# Tuning a minibinder against a HEPN domain

A tyrosine on a loop, just past an arginine-rich stretch of helix, marks the site on our target, a bacterial HEPN domain-containing protein. Every structure and outcome here is a computational prediction, untested at the bench.

Target: MNLTIKGRKRIYLLRTLLEIPKYFLLETKMTYEEFLEESLSKGLLRRQKSDLRAVEKLILRARKDLKTAKANINIDEGIAYTVAYLAMLHAARAFILLKGFRPADGYQHKTVVEFMSHFLGKEFKVIVEQFDRMRRKRNIFTYEIDISISKSEASNALDTATRFVNLIKDIIQKGNPQMEFKF

Starting 66-residue binder: QEEDEDDLTPEEREFFRDLLRIDGPDPEEAAARGLPPSAAELPPPGSPRYRAVLALFRAALRRADQ

Backbone model:
């Protein structure tokens, strides 16, 4: 490592890495370490001591959200869609808390999706992209009441949310075998 | 009173506020439109969105109790 203590050289090296990564990010993804450093420095993410009880409560909350979404699927597709999305959000927040972080107020939804994209690995790219699409559509829908959600869209959203919550629960359990919860 | 969140439990109120919240535009989208970056918004009590979402939220809770 060439970071001898010349504060100007260390800062220059860090700036060079950050400036060059703009091209690098167009060709390769930002590392999770770079994402964390930037998100923390911008105040989008905060460090939070992990609490397994709080993690479990968020997963159980996500399960309750799925029940609520299912209860509304044939009555109000927009609400069912939005609540299915919130189940995913709460499960993702459980994962983020397990990793020792929380999203800062005002940036929760976007930051949560970006966190998941960096930390779940490439084999989960499709479901994380579905999460992001649902985040954007839910934002538009809940603001513009006249935009409708079809029953097919709501059903697909509930299925996606169910798979995502189960995926997150399984990852958390695999890394923490002392946590045994049933869905 | 059905026009505010005071009769909701703390858990229900948190859920309602999550449903109510509006994200700001993504940074790439804001830049493309020449818009300033913005944080998420929580519509105030009494606004049209607040009332609409609260009414829908209460209906959803009632269905989930079946």
């Amino acid at each position: 490592m060439n970071l001898t203590i010349k504060g100007r050289k260390r800062i220059y090296l860090l700036r060079t890495l950050l400036e060059i990564p703009k091209y690098f990010l167009l060709e390769t993804k930002m590392t999770y370490e770079e994402f964390l450093e930037e998100s923390l420095s911008k105040g989008l993410l905060r460090r939070q001591k992990s609490d397994l009880r709080a993690v479990e409560k968020l997963i159980l909350r996500a399960r309750k959200d799925l029940k609520t979404a299912k209860a509304n699927i044939n009555i109000d597709e927009g609400i069912a869609y939005t609540v299915a999305y919130l189940a995913m959000l709460h499960a993702a927040r459980a994962f983020i808390l397990l990793k020792g972080f929380r999203p800062a107020d005002g940036y929760q939804h976007k930051t949560v999706v970006e966190f998941m994209s960096h930390f779940l690995g490439k084999e989960f790219k499709v479901i994380v992209e579905q999460f992001d699409r649902m985040r954007r559509k839910r934002n538009i829908f809940t603001y513009e009441i006249d935009i409708s959600i079809s029953k097919s869209e709501a059903s697909n959203a509930l299925d996606t949310a169910t798979r995502f919550v189960n995926l997150i629960k399984d990852i958390i359990q695999k890394g923490n075998p002392q946590m045994e919860f049933k869905f | 009173q059905e026009e505010d969140e005071d009769d909701l439990t703390p858990e229900e109120r948190e859920f309602f506020r999550d449903l109510l919240r509006i994200d700001g535009p993504d940074p790439e989208e804001a830049a493309a439109r020449g818009l300033p970056p913005s944080a998420a918004e929580l519509p105030p009590p009494g606004s049209p969105r607040y009332r609409a979402v609260l009414a829908l939220f209460r209906a959803a809770l009632r269905r989930a109790d079946q």

Each variant is built on the best design so far, called the reference, and only a variant that beats it is carried forward. Residues belong to the binder unless marked as the target's.

## 1. E41Y and L56R

Problem: Do E41Y and L56R improve or worsen predicted binding?

Solution: They improve it, and both are kept. In helix 4, L56 rests against target I79, whereas arginine forms a salt bridge with target D76 and leans on target F141. Loop residue 41 gains only a graze of target Y143. The charge pairing may help, though neither mutation is tested alone.

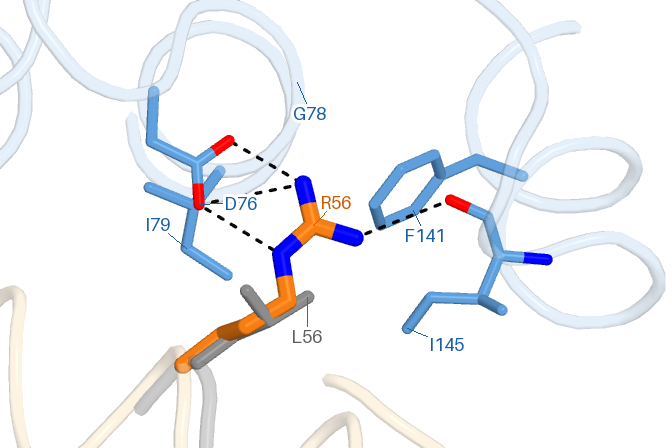
L56R near target D76, I79 and F141, with the old side chain gray, the new orange and target residues blue. In every panel, a dashed line is a polar contact in that particular model; some don't hold up in repeat predictions, and the text doesn't count them.

## 2. D18E and D23F

Problem: Where does the D18E, D23F variant stand in predicted binding?

Solution: Far behind the reference, with no reliable placement. D18 in helix 2 pairs with target R93, and loop residue D23 with target R135. Lengthening one acid and removing the other probably disrupts these salt bridges.

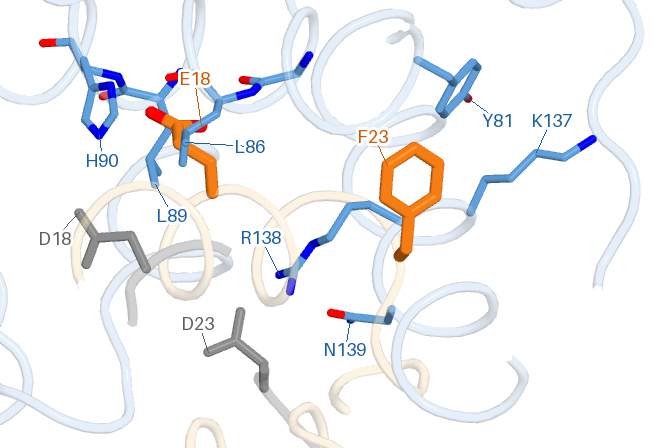
D18E and D23F overlaid on the reference pose, near target L86, H90 and R138.

## 3. F15M, F57L and A64F

Problem: Is the F15M, F57L, A64F variant predicted to bind worse?

Solution: Yes, far worse, and its docking is uncertain. In the reference, F15 in helix 2 meets target L86, while in helix 4, F57 grazes target I79 and A64 meets target T68. A ring at 64 may be too bulky, but blame cannot be assigned.

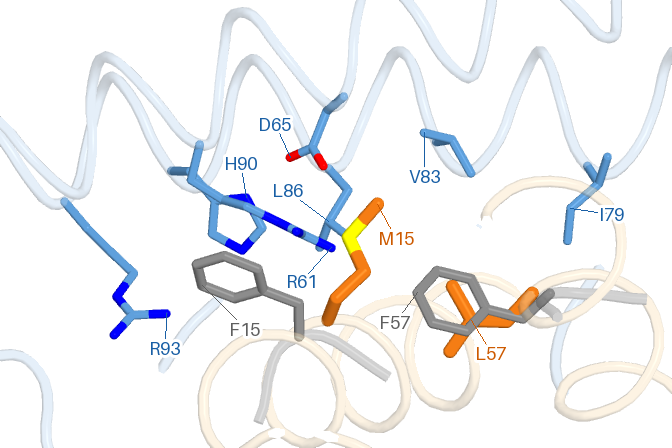
F15M and F57L overlaid on the reference pose, near target I79, V83 and L86.

## 4. R33L

Problem: Would R33L be expected to raise or lower binding?

Solution: Neither, most likely. R33 in helix 3 has no lasting partner. Leucine reaches target Y143, but the extra contact brings no clear benefit.

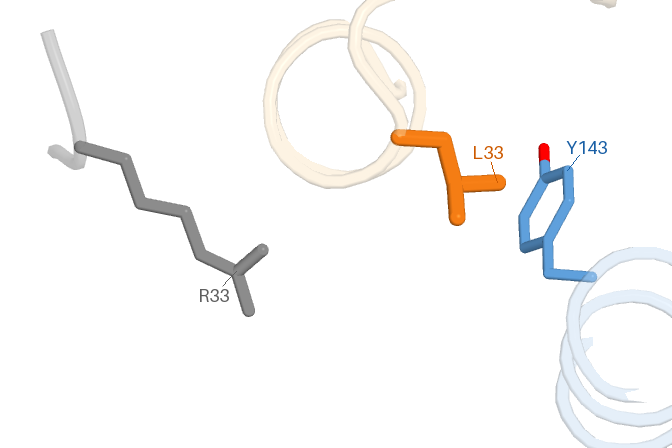
R33L beside target Y143, with the old binder overlaid on the new pose.

## 5. R21Q, I22N and A60L

Problem: Before we order R21Q, I22N and A60L, are they predicted to hurt binding?

Solution: Yes, badly. In the loop, Q21 turns glancing contacts into packing against target Y107, and N22 trades packing on target R138 for a hydrogen bond to target T142. In helix 4, L60 loses alanine's backbone hydrogen bond to target N72. The binder shifts, perhaps because leucine needs more room.

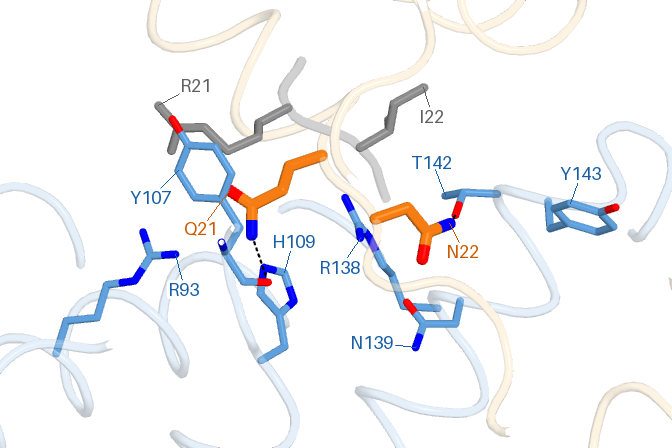
R21Q and I22N near target Y107, R138 and T142.

## 6. D18K

Problem: Suppose someone swaps in D18K. Is that a predicted upgrade?

Solution: No, a large downgrade, with no convincing pose. D18 pairs with target R93 and hydrogen-bonds to target H90. Lysine reverses the charge, probably turning attraction into repulsion.

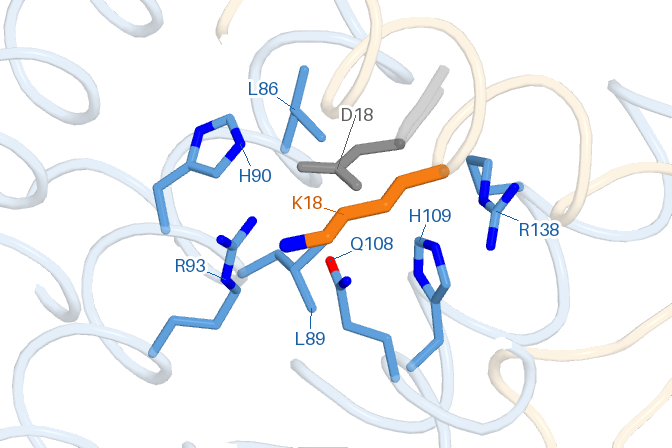
D18K overlaid on the reference pose, near target H90, R93 and H109.

## 7. E14Q and A60H

Problem: Do E14Q and A60H improve or worsen modelled binding?

Solution: They worsen it sharply, leaving the placement unresolved. E14 in helix 2 has no stable contact, while A60 nestles against target I79. Crowding by histidine is a plausible but unisolated cause.

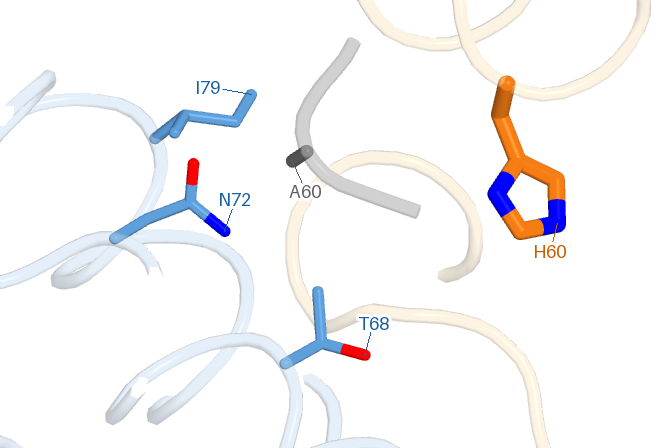
A60H overlaid on the reference pose, near target T68, N72 and I79.

## 8. E5D and R56L

Problem: Where do E5D and R56L leave predicted binding?

Solution: Far behind the reference, without a dependable pose. E5 in helix 1 has no regular partner, and R56L removes the salt bridge to target D76. The starting design docks with leucine here, so that loss is an incomplete explanation.

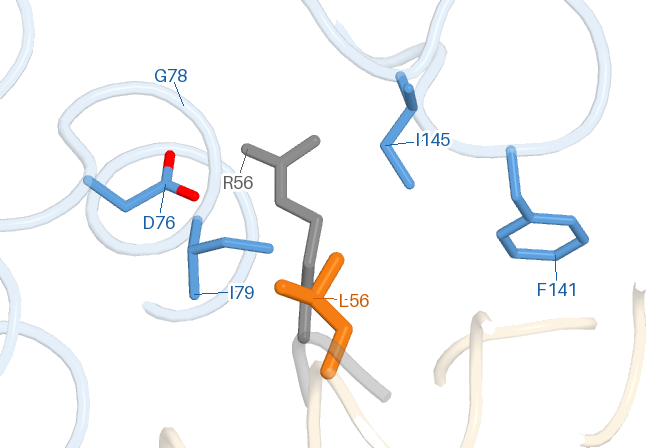
R56L near target D76, I79 and F141.

## 9. R49D, R56K and A64V

Problem: Is the R49D, R56K, A64V variant computed to bind worse?

Solution: Yes, it is worse. Along helix 4, D49 loses arginine's hydrogen bonds to the backbone of target T142 and Y143, K56 still pairs with target D76, and V64 adds contact with target K67. The binder shifts, and no single cause is isolated.

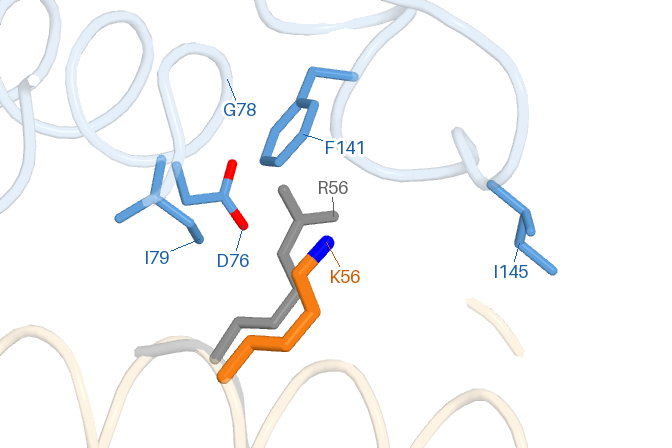
R56K near target D76, I79 and F141.

## 10. F15S

Problem: Would F15S be expected to raise or lower binding?

Solution: Raise it, most likely, and it joins the reference. Serine only brushes target L86, where phenylalanine packs. However, L19 now settles against that leucine, and D23 gains a hydrogen bond to the backbone of target H109. Removing the rigid ring may let neighbours seat better.

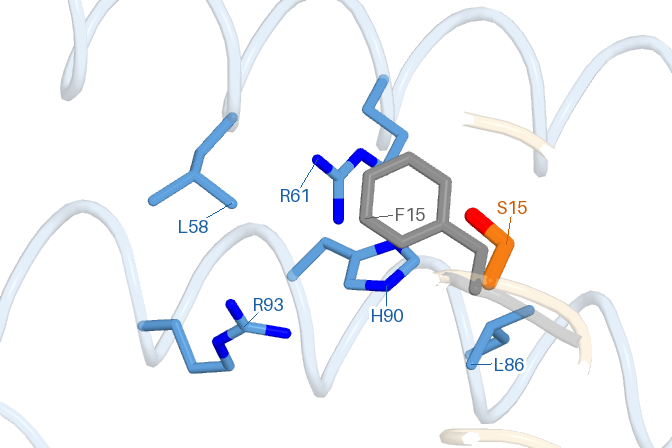
F15S near target R61, L86 and H90.

## 11. F57Y

Problem: Before F57Y goes on the order sheet, does it hurt predicted binding?

Solution: No, it is essentially neutral. Phenylalanine skims target I79, while tyrosine lies against target V83. This hydrophobic patch seems to accept either ring.

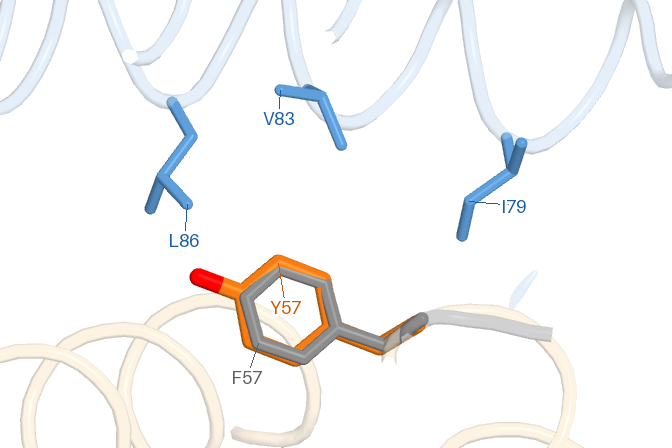
F57Y near target I79, V83 and L86.

## 12. L19P, R49E and R56M

Problem: Would swapping in L19P, R49E and R56M upgrade modelled binding?

Solution: No, it is a steep downgrade with uncertain docking. L19 covers target T82 and L86, R49 hydrogen-bonds to the backbone of target T142, and R56 pairs with target D76. All are put at risk together, and proline may also distort helix 2.

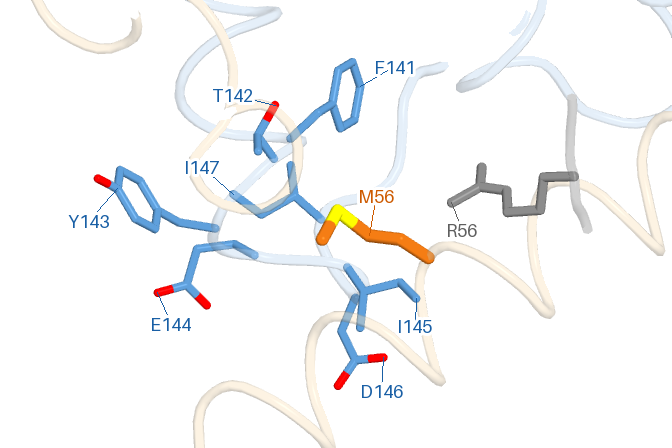
R56M overlaid on the reference pose, with target F141, T142 and Y143.

## 13. R21Y, G24P and V53R

Problem: Do R21Y, G24P and V53R improve or worsen predicted binding?

Solution: Neither; they look neutral. Y21 adds packing across target Y107, Q108 and H109, and loop residue P24 makes no lasting contact. In helix 4, R53 gains a hydrogen bond to the backbone of target F141. Losses elsewhere, including D18's bond to target H90, may offset these gains.

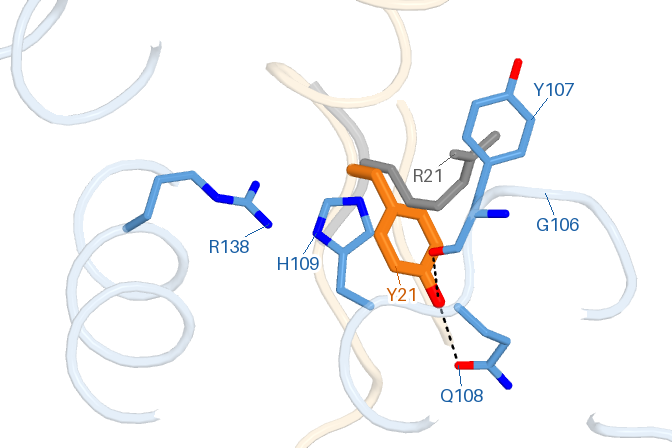
R21Y near target Y107, Q108 and H109.

## 14. D18E, R21E and D23F

Problem: Where does the D18E, R21E, D23F variant stand in computed binding?

Solution: Far behind the reference, with no trustworthy pose. R21 contacts target R138 through the backbone, while the aspartates pair with target R93 and R135. Variant 2 fares similarly without R21E, which points to the aspartate mutations.

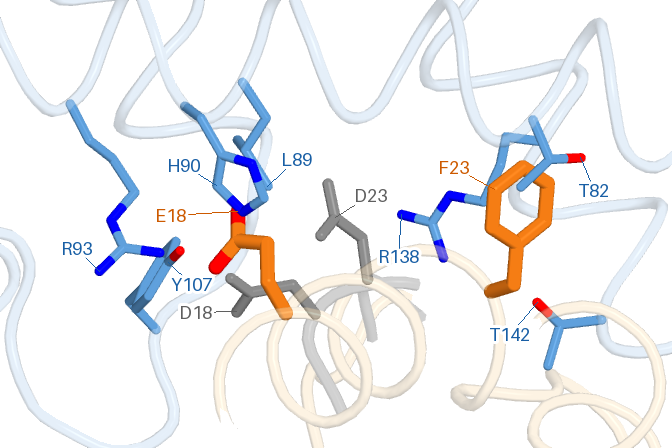
D18E and D23F overlaid on the reference pose, near target H90, R93 and R138.

## 15. D18V

Problem: Is the D18V variant predicted to bind worse?

Solution: Yes, far worse. Valine keeps none of aspartate's contacts with target L89, H90, R93 and H109, and the binder docks differently. Together with D18K, this suggests that the carboxylate anchors the interface.

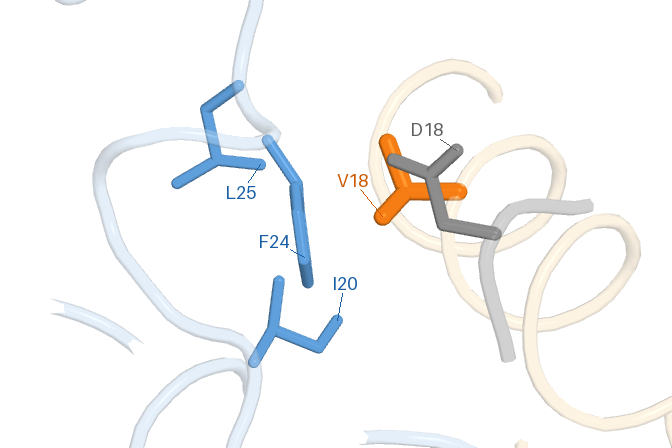
D18V with target I20, F24 and L25, the old binder overlaid on the new pose.

## 16. A40E and A60E

Problem: Would A40E and A60E be expected to raise or lower binding?

Solution: Lower it greatly, with no settled placement. Loop residue A40 touches target Q108, and A60 meets target N72 and I79. Glutamate may be too large or too polar for either spot.

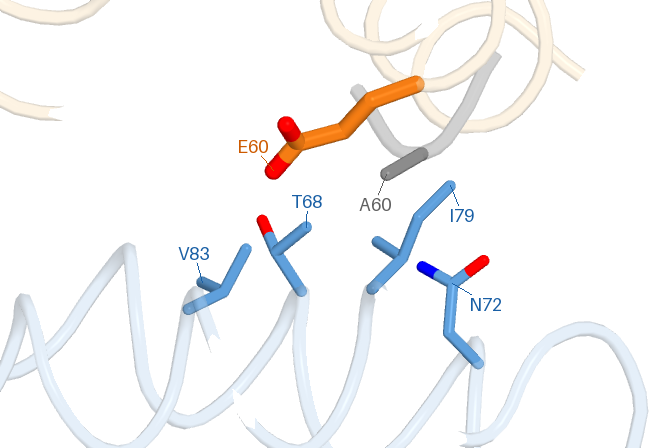
A60E near target T68, N72 and I79.

## 17. R21Y, G24P and R49Q

Problem: Before we order R21Y, G24P and R49Q, do they hurt predicted binding?

Solution: No, they help, and all are kept. Y21 adds packing against target Y107 and H109, while P24 has no steady partner. Q49 exchanges contacts with target T142 for packing on target Y143. Compared with variant 13, the advantage could come from adding R49Q or from retaining V53.

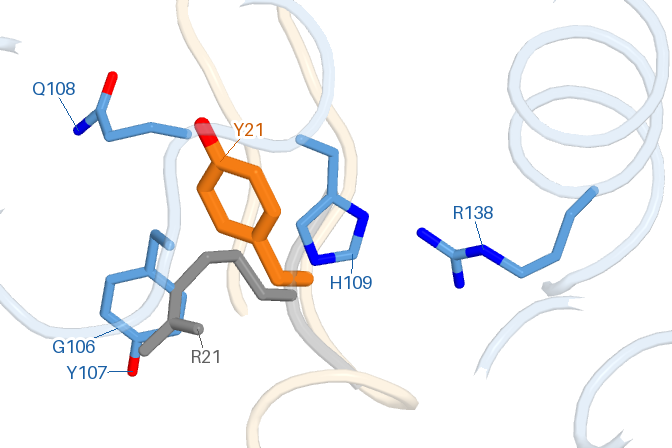
R21Y near target Y107, H109 and R138.

## 18. S15M and L42E

Problem: Suppose someone swaps in S15M and L42E. Is that a predicted upgrade?

Solution: No, more of a wash. M15 trades a hydrogen bond to target R61 for packing against target D65, V83 and L86, while loop residue 42 loses target Y107. The effects may cancel, or both may be small.

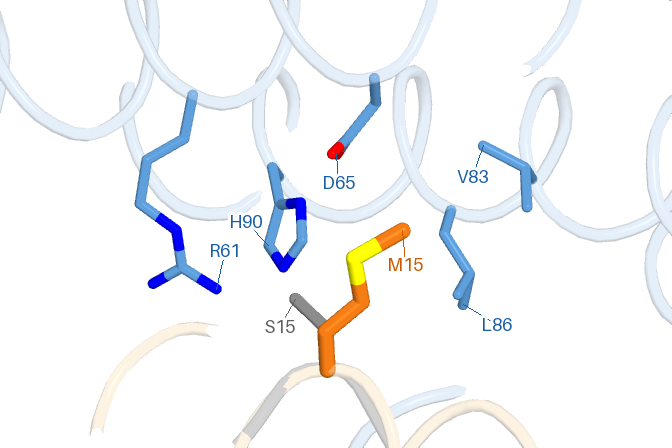
S15M near target R61, D65, V83 and L86.

## What this target wants

The best design is variant 17, predicted to bind far better than the start. It carries F15S, R21Y, G24P, E41Y, R49Q and L56R.

Final binder: QEEDEDDLTPEERESFRDLLYIDPPDPEEAAARGLPPSAAYLPPPGSPQYRAVLARFRAALRRADQ

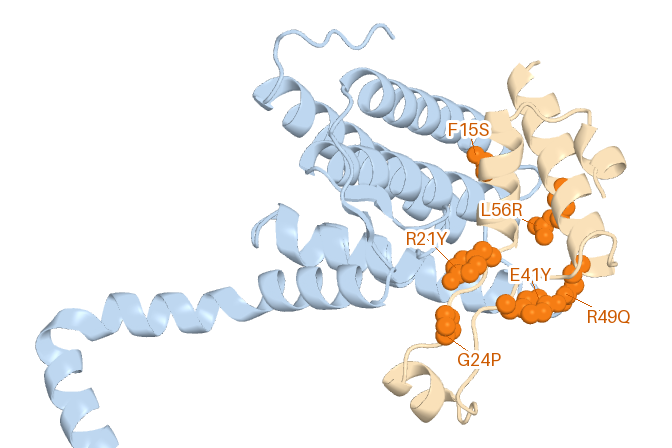
The final complex, with the target pale blue, the binder pale orange and mutated side chains as orange spheres.

Above all, the predictions favor acids facing the target's basic patch. Aspartate at 18, paired with target R93, has the clearest support, since lysine or valine alone causes a large setback. D23 and D26 engage target K110 and R135, although D23 changes only alongside D18, and D26 is never varied. The charges reverse at 56, where a positive side chain suits target D76.

Around those salt bridges, the favored design places L19 against target T82, Y21 against target Y107 and H109, and I22, Y41 and Q49 around target Y143. Position 15 does better with serine than phenylalanine and appears to tolerate methionine. Alanine seems to suit 60 and 64, facing target I79 and T68 respectively: every variant enlarging either falls behind, though always with other mutations present.

The predictions argue against removing the anchoring acids, crowding those alanines, and, more tentatively, putting proline at 19 or an acid at 49. They also show that an added contact need not make a better design.